# A minibinder against the carnitine transport protein OpuCA

The starting design is a 74-residue minibinder that rests mainly on its first and fourth helices against OpuCA, a carnitine transport ATP-binding protein from Bacillales. Every structure here is a prediction, and every verdict on binding is inferred from those predictions, with nothing measured.

Target sequence: MIEFQNVSKRYDDGTLAVKELTLTVQKGEIFVLIGPSGCGKTTTMKMVNRLIDHTDGKILIDGREIYQFDIYELRRNIGYVLQQIALFPHLTVEENISVVPELLKWPKQKTKDRVTELMEIAGLDPVLRQKKPTELSGGQQQRVGVLRALAADPEVILMDEPFSALDPISRGQLQDDVKRLNDELGKTILFVTHDIEEAMKLGDRIALMRDGKLVVVGTPSEIRASDDPFVLEFTQRGRGEVDA

Starting binder: MTLEEFIELFLEILGNVNPDAAEKMKKVISDHVDYDEGELDLEALAESMSDDDELSDYVDAFKIFYDKYEEANQ

Folding the sequences together gives this model.
Amino acid sequence: MIEFQNVSKRYDDGTLAVKELTLTVQKGEIFVLIGPSGCGKTTTMKMVNRLIDHTDGKILIDGREIYQFDIYELRRNIGYVLQQIALFPHLTVEENISVVPELLKWPKQKTKDRVTELMEIAGLDPVLRQKKPTELSGGQQQRVGVLRALAADPEVILMDEPFSALDPISRGQLQDDVKRLNDELGKTILFVTHDIEEAMKLGDRIALMRDGKLVVVGTPSEIRASDDPFVLEFTQRGRGEVDA
Amino acid sequence: MTLEEFIELFLEILGNVNPDAAEKMKKVISDHVDYDEGELDLEALAESMSDDDELSDYVDAFKIFYDKYEEANQ
Repeated sequence: MIEFQNVSKRYDDGTLAVKELTLTVQKGEIFVLIGPSGCGKTTTMKMVNRLIDHTDGKILIDGREIYQFDIYELRRNIGYVLQQIALFPHLTVEENISVVPELLKWPKQKTKDRVTELMEIAGLDPVLRQKKPTELSGGQQQRVGVLRALAADPEVILMDEPFSALDPISRGQLQDDVKRLNDELGKTILFVTHDIEEAMKLGDRIALMRDGKLVVVGTPSEIRASDDPFVLEFTQRGRGEVDA
Repeated sequence: MTLEEFIELFLEILGNVNPDAAEKMKKVISDHVDYDEGELDLEALAESMSDDDELSDYVDAFKIFYDKYEEANQ
């Protein structure tokens, strides 16, 4: 569970990027932050793992302020999905998934067991384990990349527009995979996007931001039912799909 | 995969674990990369990493991944 209590962020140039944000992300939910470029969604996400320090207010994970954690303790419990999901072509599927556990010096058997678990949940055939990315379909490669982000078993996962560079078919498949994986793993996911269709597809709840402020929070159905003029404009234009 | 692409991917992944280490390692690598050859002096880099308290924990992992990269004859 992630809590923002009257959180603000002012940059040195005077820009107030986040303005008294109060928001709660529930344990085990996929929570989506959406809004136009510059609305504060990326800043909000980056304050959770202290990539950006908040100026005012409190941010808590499981009731504990993020500054009460040692930074290594905080980061080990938070997974961050890279904007580009690329694999090392010279490493096997197992080796690609295992990169972070290796950096964290996990016992070899623990890492092997984790890879087995993740491949089963993702529906990847065990025969692929020792194959290299060039021997995989595009969809299989993308699943391996997602599994790499989950390998060290973080409780909280931050995703900053993780699928924005993908073609529509690959994006849709990965969205389905993330949802299915989280149905099994129960991770708390904070997902940032500007794509309304992605938000509606993935989010248990969605927060629309504008100019550093929270406009509305709700389920996909509640967002669709909103009468707020900004929400109406954003959701109707977002139906089109393509966002530069 | 080019050497630059390999290093960038490794550093992005390391940055999710330890961003201070990733920043330091980026600087240290620049001292040991041959721009014209696209080659890395692994022994010198490993010594530099081993001398830094924050980077020393990642020397063995980097060596393993780089050795596999090099065997692929990029």

Binder helix 1 lays Phe6, Leu9 and Ile13 against target Phe88, while Phe10 and Leu14 meet target Leu103. From binder helix 4, Phe65 contacts target Leu91, Val99 and Glu102, Lys68 forms a salt bridge with target Glu95, and Tyr69 touches target His90. All edits are to the binder, and each mutant is made from the running best and compared with it.

## Around target Phe88

What does Leu9→Gly do in helix 1?

Result: The mutant is about as likely to bind, by the model, so Leu9 stays. Leucine lies against target Ala86, Leu87 and Phe88, whereas glycine only grazes Phe88. Binder Glu12 picks up target Ile85. The leucine's contacts appear dispensable.

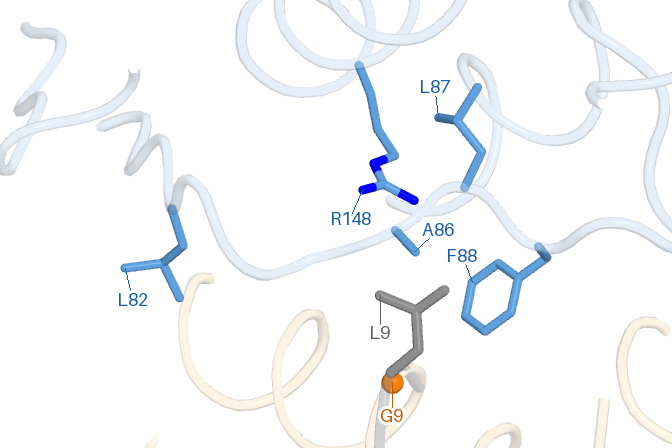
Leu9→Gly near target Ala86, Leu87 and Phe88, with the old side chain gray, the new one orange and target residues blue. Dashes in these pictures mark polar contacts in a single prediction; the discussion ignores those that don't recur across predictions.

How does Ile13→Glu fare with Ala61→Lys?

Result: The pair is a predicted loss and is dropped. Glu13 keeps isoleucine's neighbors, target Phe88, Val99 and Arg148, and adds a salt bridge to the arginine. Lys61 stays by target Leu103 and bridges to target Glu102, while binder Tyr58 and Phe65 lose contacts. Placing charges among hydrophobic residues may cost more than the bridges return.

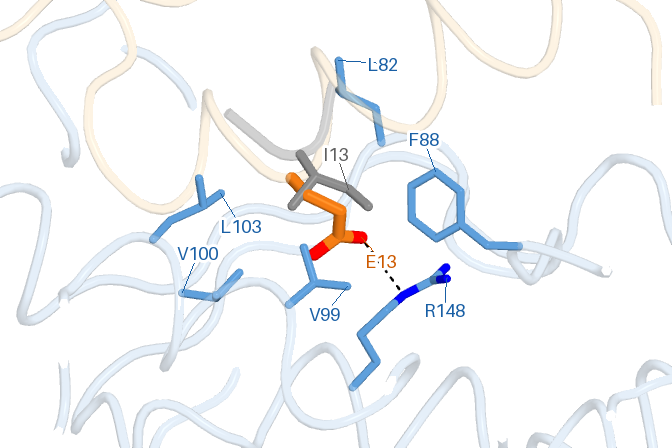
Ile13→Glu among target Phe88, Val99 and Arg148.

What about Leu9→Phe together with Tyr69→Trp?

Result: They are level with the running best by the score, and neither is kept. Phe9 extends leucine's reach to target Leu82 and Arg148, while Trp69 touches target His90 as tyrosine does. The added bulk brings no evident benefit.

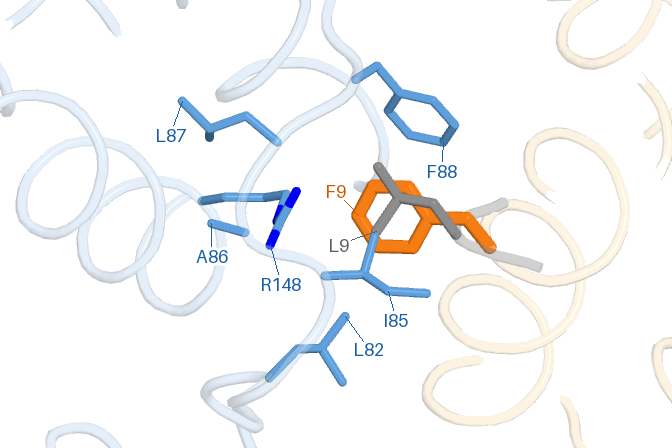
Leu9→Phe beside target Leu82, Phe88 and Arg148.

## Target Glu102, Glu95 and the binder's other helices

What follows from Ile64→Arg and Phe65→Tyr in helix 4?

Result: This mutant is expected to be a stronger binder and becomes the running best. Ile64 has no lasting target contact, but arginine forms a salt bridge with target Glu102. Tyr65 preserves the ring's contacts with target Leu91, Val99 and Glu102 and adds a hydrogen bond to that glutamate. Both edits complement the carboxylate, so neither can take sole credit.

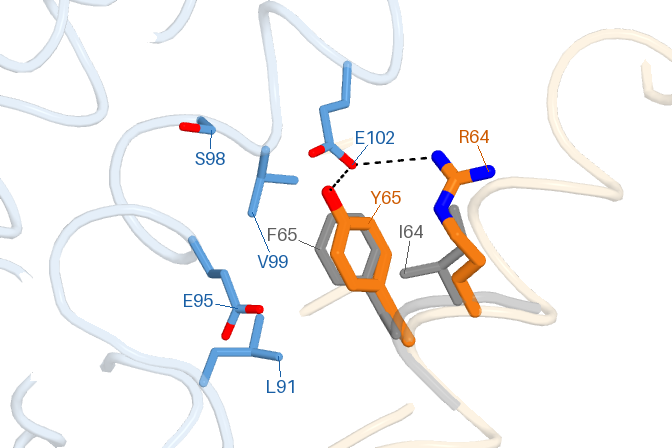
Ile64→Arg and Phe65→Tyr near target Leu91, Val99 and Glu102.

How do Phe10→Val and Tyr65→Ile compare?

Result: The mutant is inferior by the score and is set aside. Position 10 trades target Leu103 for Phe88. Ile65 retains only target Val99, giving up Leu91 and the hydrogen bond to Glu102. These shorter side chains probably cannot span the surface that the rings cover.

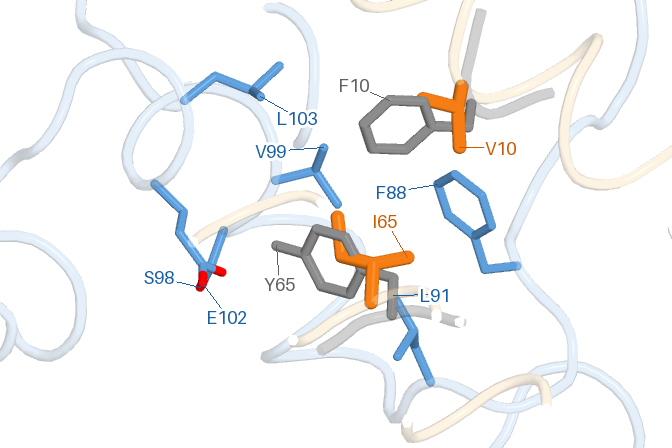
Phe10→Val and Tyr65→Ile with target Phe88, Val99, Glu102 and Leu103.

Does Lys26→Glu in helix 2 matter?

Result: There is no appreciable predicted change, and Lys26 stays. Neither side chain holds a contact with the target, which is probably why the charge reversal is tolerated.

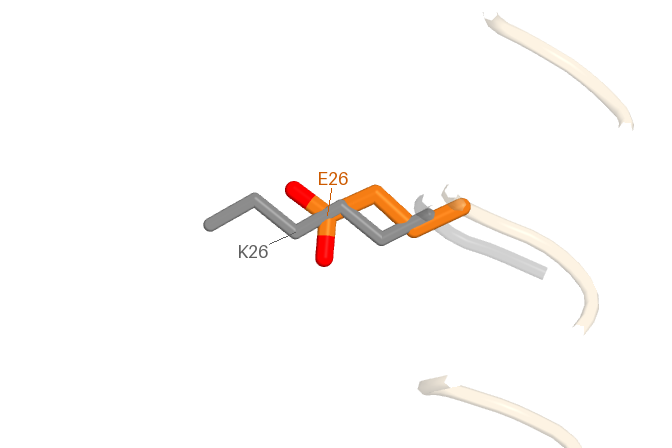
Lys26→Glu, with no target residue near enough to draw.

What happens with Glu12→Tyr and Lys68→His?

Result: A large predicted loss rules the pair out. Tyr12 stays against target Leu82 and gains a hydrogen bond to the backbone of target Tyr80. His68 still touches target Leu91 but loses the salt bridge to Glu95, as suits a shorter, mostly neutral residue. Binder Asp57 also exchanges its bridge to target Lys105 for a backbone hydrogen bond. The missing charge pairs are plausible causes, though Tyr12 may contribute.

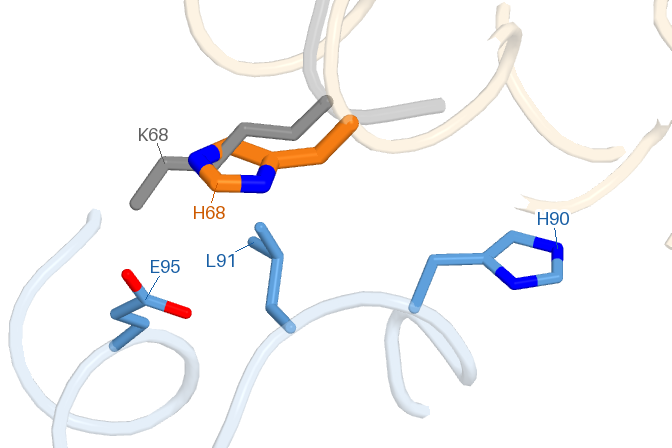
Lys68→His near target His90, Leu91 and Glu95.

## Binder helix 1 and the loops

How does Leu9→Val fare with Pro19→Asp, in the loop after helix 1?

Result: The mutant is less likely to bind, by the model, and is discarded. Val9 keeps target Phe88 but not Ala86 or Leu87. Asp19 keeps target Leu51 but loses proline's contact with Arg75. Since even glycine is tolerated at position 9, suspicion falls on losing the rigid proline, although valine is also a poor helix former.

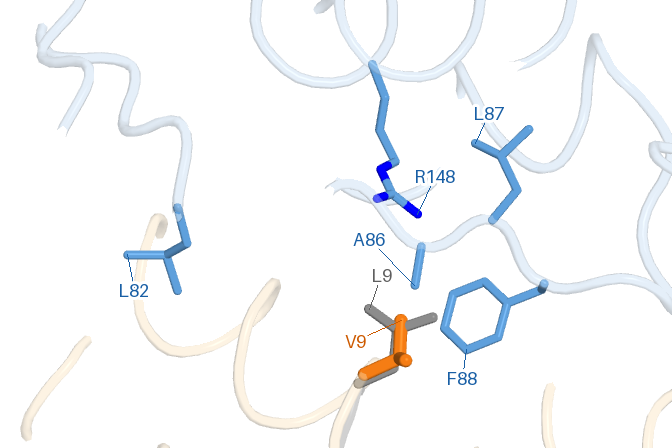
Leu9→Val beside target Ala86, Leu87 and Phe88.

What do the loop edits Asn18→Asp and Glu54→Met bring?

Result: Predicted binding is about the same, and neither is adopted. Asp18 lies against target Tyr72 as asparagine does. Met54 gives up glutamate's hydrogen bond to that tyrosine and finds no stable partner, while binder Pro19 gains target Ile71. The hydrogen bond seems expendable.

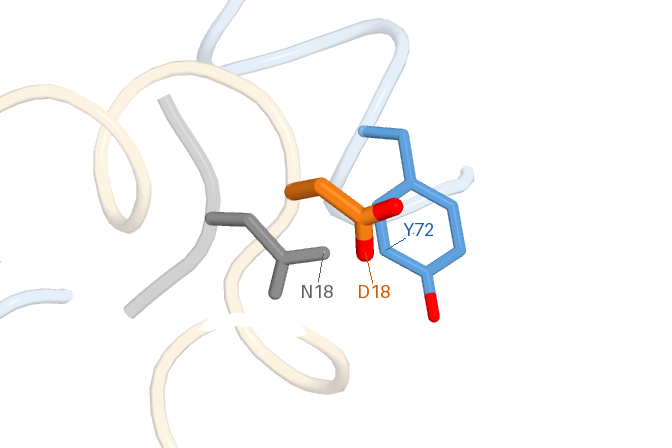
Asn18→Asp next to target Tyr72.

What is the effect of Phe6→Ala with Glu12→Ile?

Result: This mutant is expected to be a much weaker binder and is rejected. Phe6 covers target Phe88 and His90, while alanine merely brushes Phe88. Ile12 keeps glutamate's contact with target Leu82, and binder Val17 loses target Val100. Removing the aromatic ring is the likelier cause, though it is not tested alone.

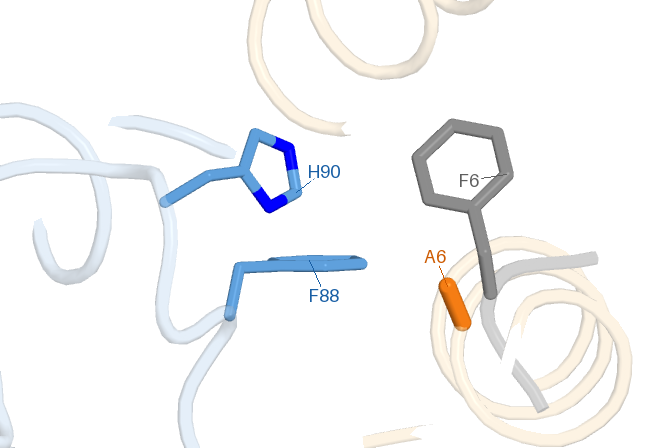
Phe6→Ala facing target Phe88 and His90.

And Glu12→Asp combined with Leu14→Glu?

Result: The pair is inferior by the score and is not retained. The shorter Asp12 no longer reaches target Leu82. Position 14 only skims target Leu103 before and after, so any harm there may come from putting a charge near a hydrophobic surface.

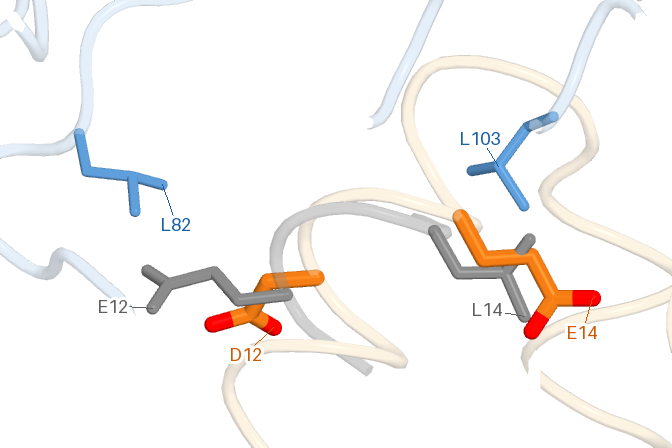
Glu12→Asp and Leu14→Glu with target Leu82 and Leu103.

## Target Tyr80, His90 and their surroundings

How do Asn16→Leu and Arg64→Lys perform?

Result: The mutant is neither more nor less likely to bind, by the model, so the running best stands. Leu16 rests on target Tyr80 as asparagine does, and Lys64 preserves the salt bridge to target Glu102. Either long, positive side chain seems to serve at position 64.

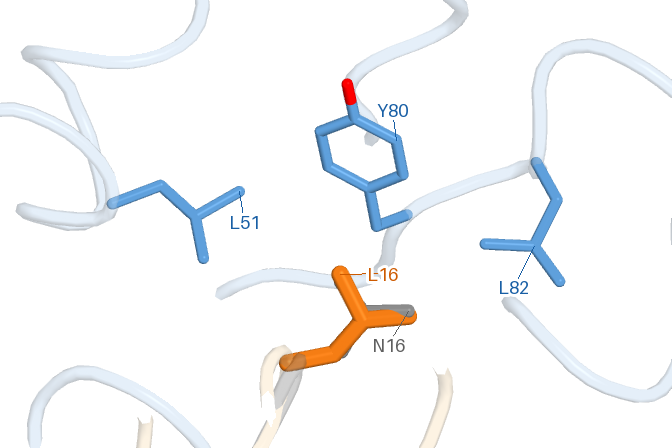
Asn16→Leu near target Leu51, Tyr80 and Leu82.

What does Tyr69→Leu do in helix 4?

Result: It is a predicted gain, and Leu69 joins Arg64 and Tyr65 in the running best. Leucine touches target His90 just as tyrosine does. Elsewhere, binder Asp57 swaps its salt bridge with target Lys105 for close contact and a backbone hydrogen bond. The contacts do not clearly explain the gain. A compact helix former may fit better here than tyrosine or tryptophan.

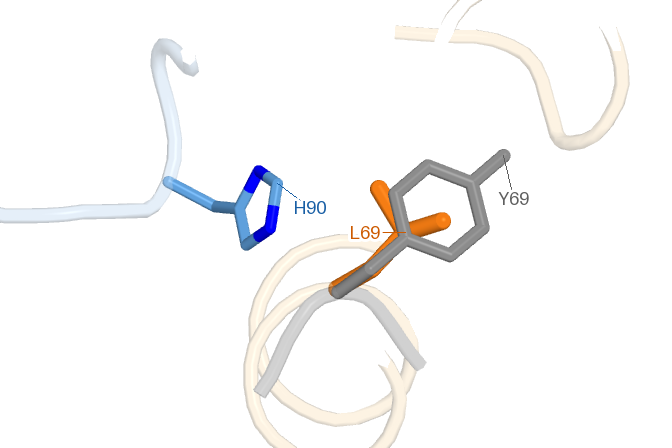
Tyr69→Leu beside target His90.

What comes of Phe6→Pro with Ile13→Met?

Result: The mutant is far less likely to bind, by the model, and is dropped. Pro6 touches target His90 but loses Phe88, and proline can disturb a helix. Met13 keeps isoleucine's contacts with target Phe88, Val99 and Arg148. As with Ala6, a large loss accompanies removal of the ring, which points toward position 6 without clearing Met13.

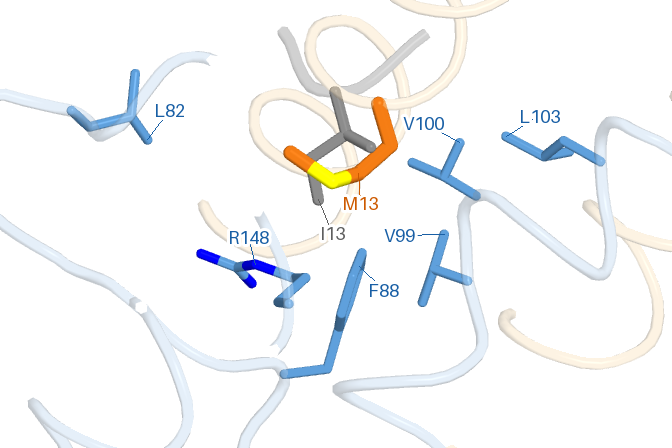
Ile13→Met among target Phe88, Val99 and Arg148.

## Where binder helix 1 ends

What about Val17→Ile with Lys27→Glu?

Result: The two leave the score about even and are not carried forward. Ile17 adds target Leu103 to valine's contacts with Val100 and Leu104, while position 27 in helix 2 has no regular target partner either way. Valine apparently fills this hydrophobic spot well enough.

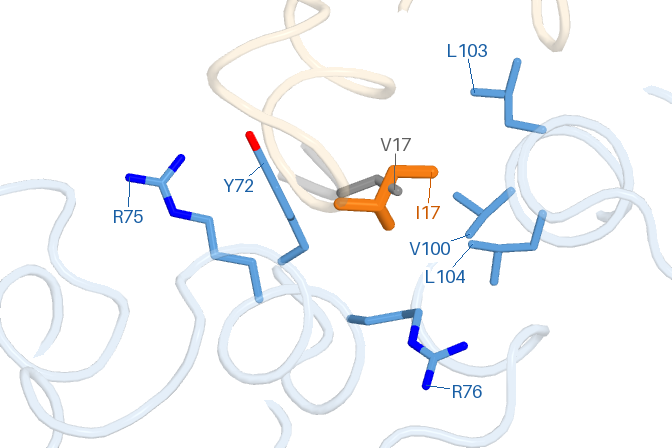
Val17→Ile near target Val100, Leu103 and Leu104.

How does Gly15→Tyr fare?

Result: It is expected to make a weaker binder, so Gly15 stays. Tyrosine reaches target Leu51, but glycine's backbone hydrogen bond to target Arg75 disappears, and binder Val17 loses target Leu104. The bulky ring may keep this end of the helix from settling against the target.

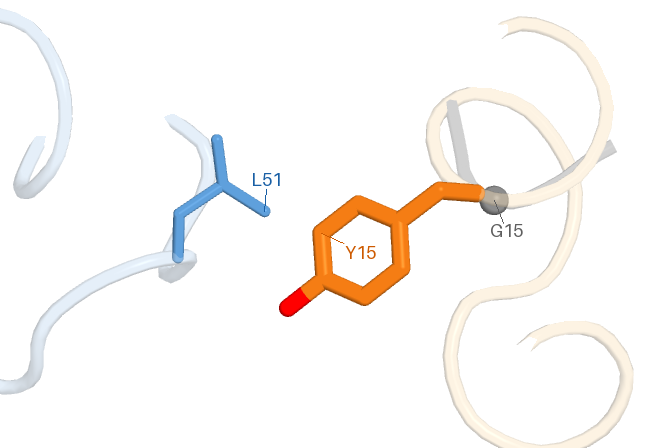
Gly15→Tyr next to target Leu51.

## The whole interface

The best design overall carries Ile64→Arg, Phe65→Tyr and Tyr69→Leu. It is superior to the start by the score, and its interface is predicted with confidence.

Final binder: MTLEEFIELFLEILGNVNPDAAEKMKKVISDHVDYDEGELDLEALAESMSDDDELSDYVDAFKRYYDKLEEANQ

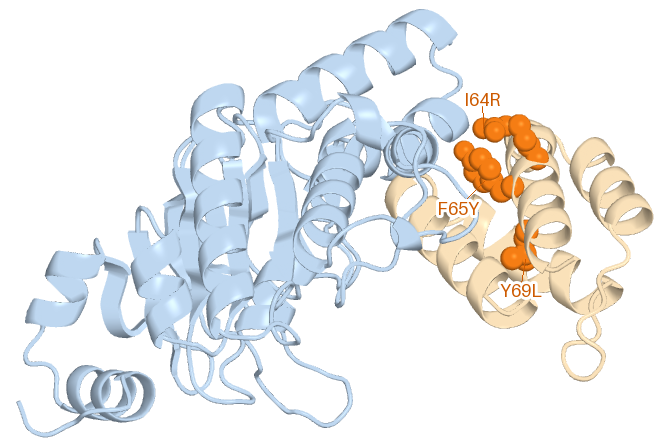
The final complex, with the target pale blue, the binder pale orange and the side chains changed from the start as orange spheres.

The predictions favor hydrophobic cover for target Phe88, Val99 and Leu103, supplied by aromatic rings at binder positions 6 and 10 and isoleucine at 13. On binder helix 4, they favor arginine or lysine at 64 and tyrosine at 65 for target Glu102, lysine at 68 for target Glu95, and leucine at 69 beside target His90. Binder Gly15 and Pro19 appear to suit target Arg75, and Glu12 is worth keeping by target Leu82, since every replacement appears in a losing pair. Binder positions 9, 16, 18 and 54 show some tolerance.

The predictions argue against removing the rings at binder positions 6, 10 and 65, adding charge at 13, 14 or 61, losing the positive charge at 68, and adding bulk at 15. Most of this evidence comes from paired edits, with only Leu69 and Gly15 preferred in single-edit comparisons.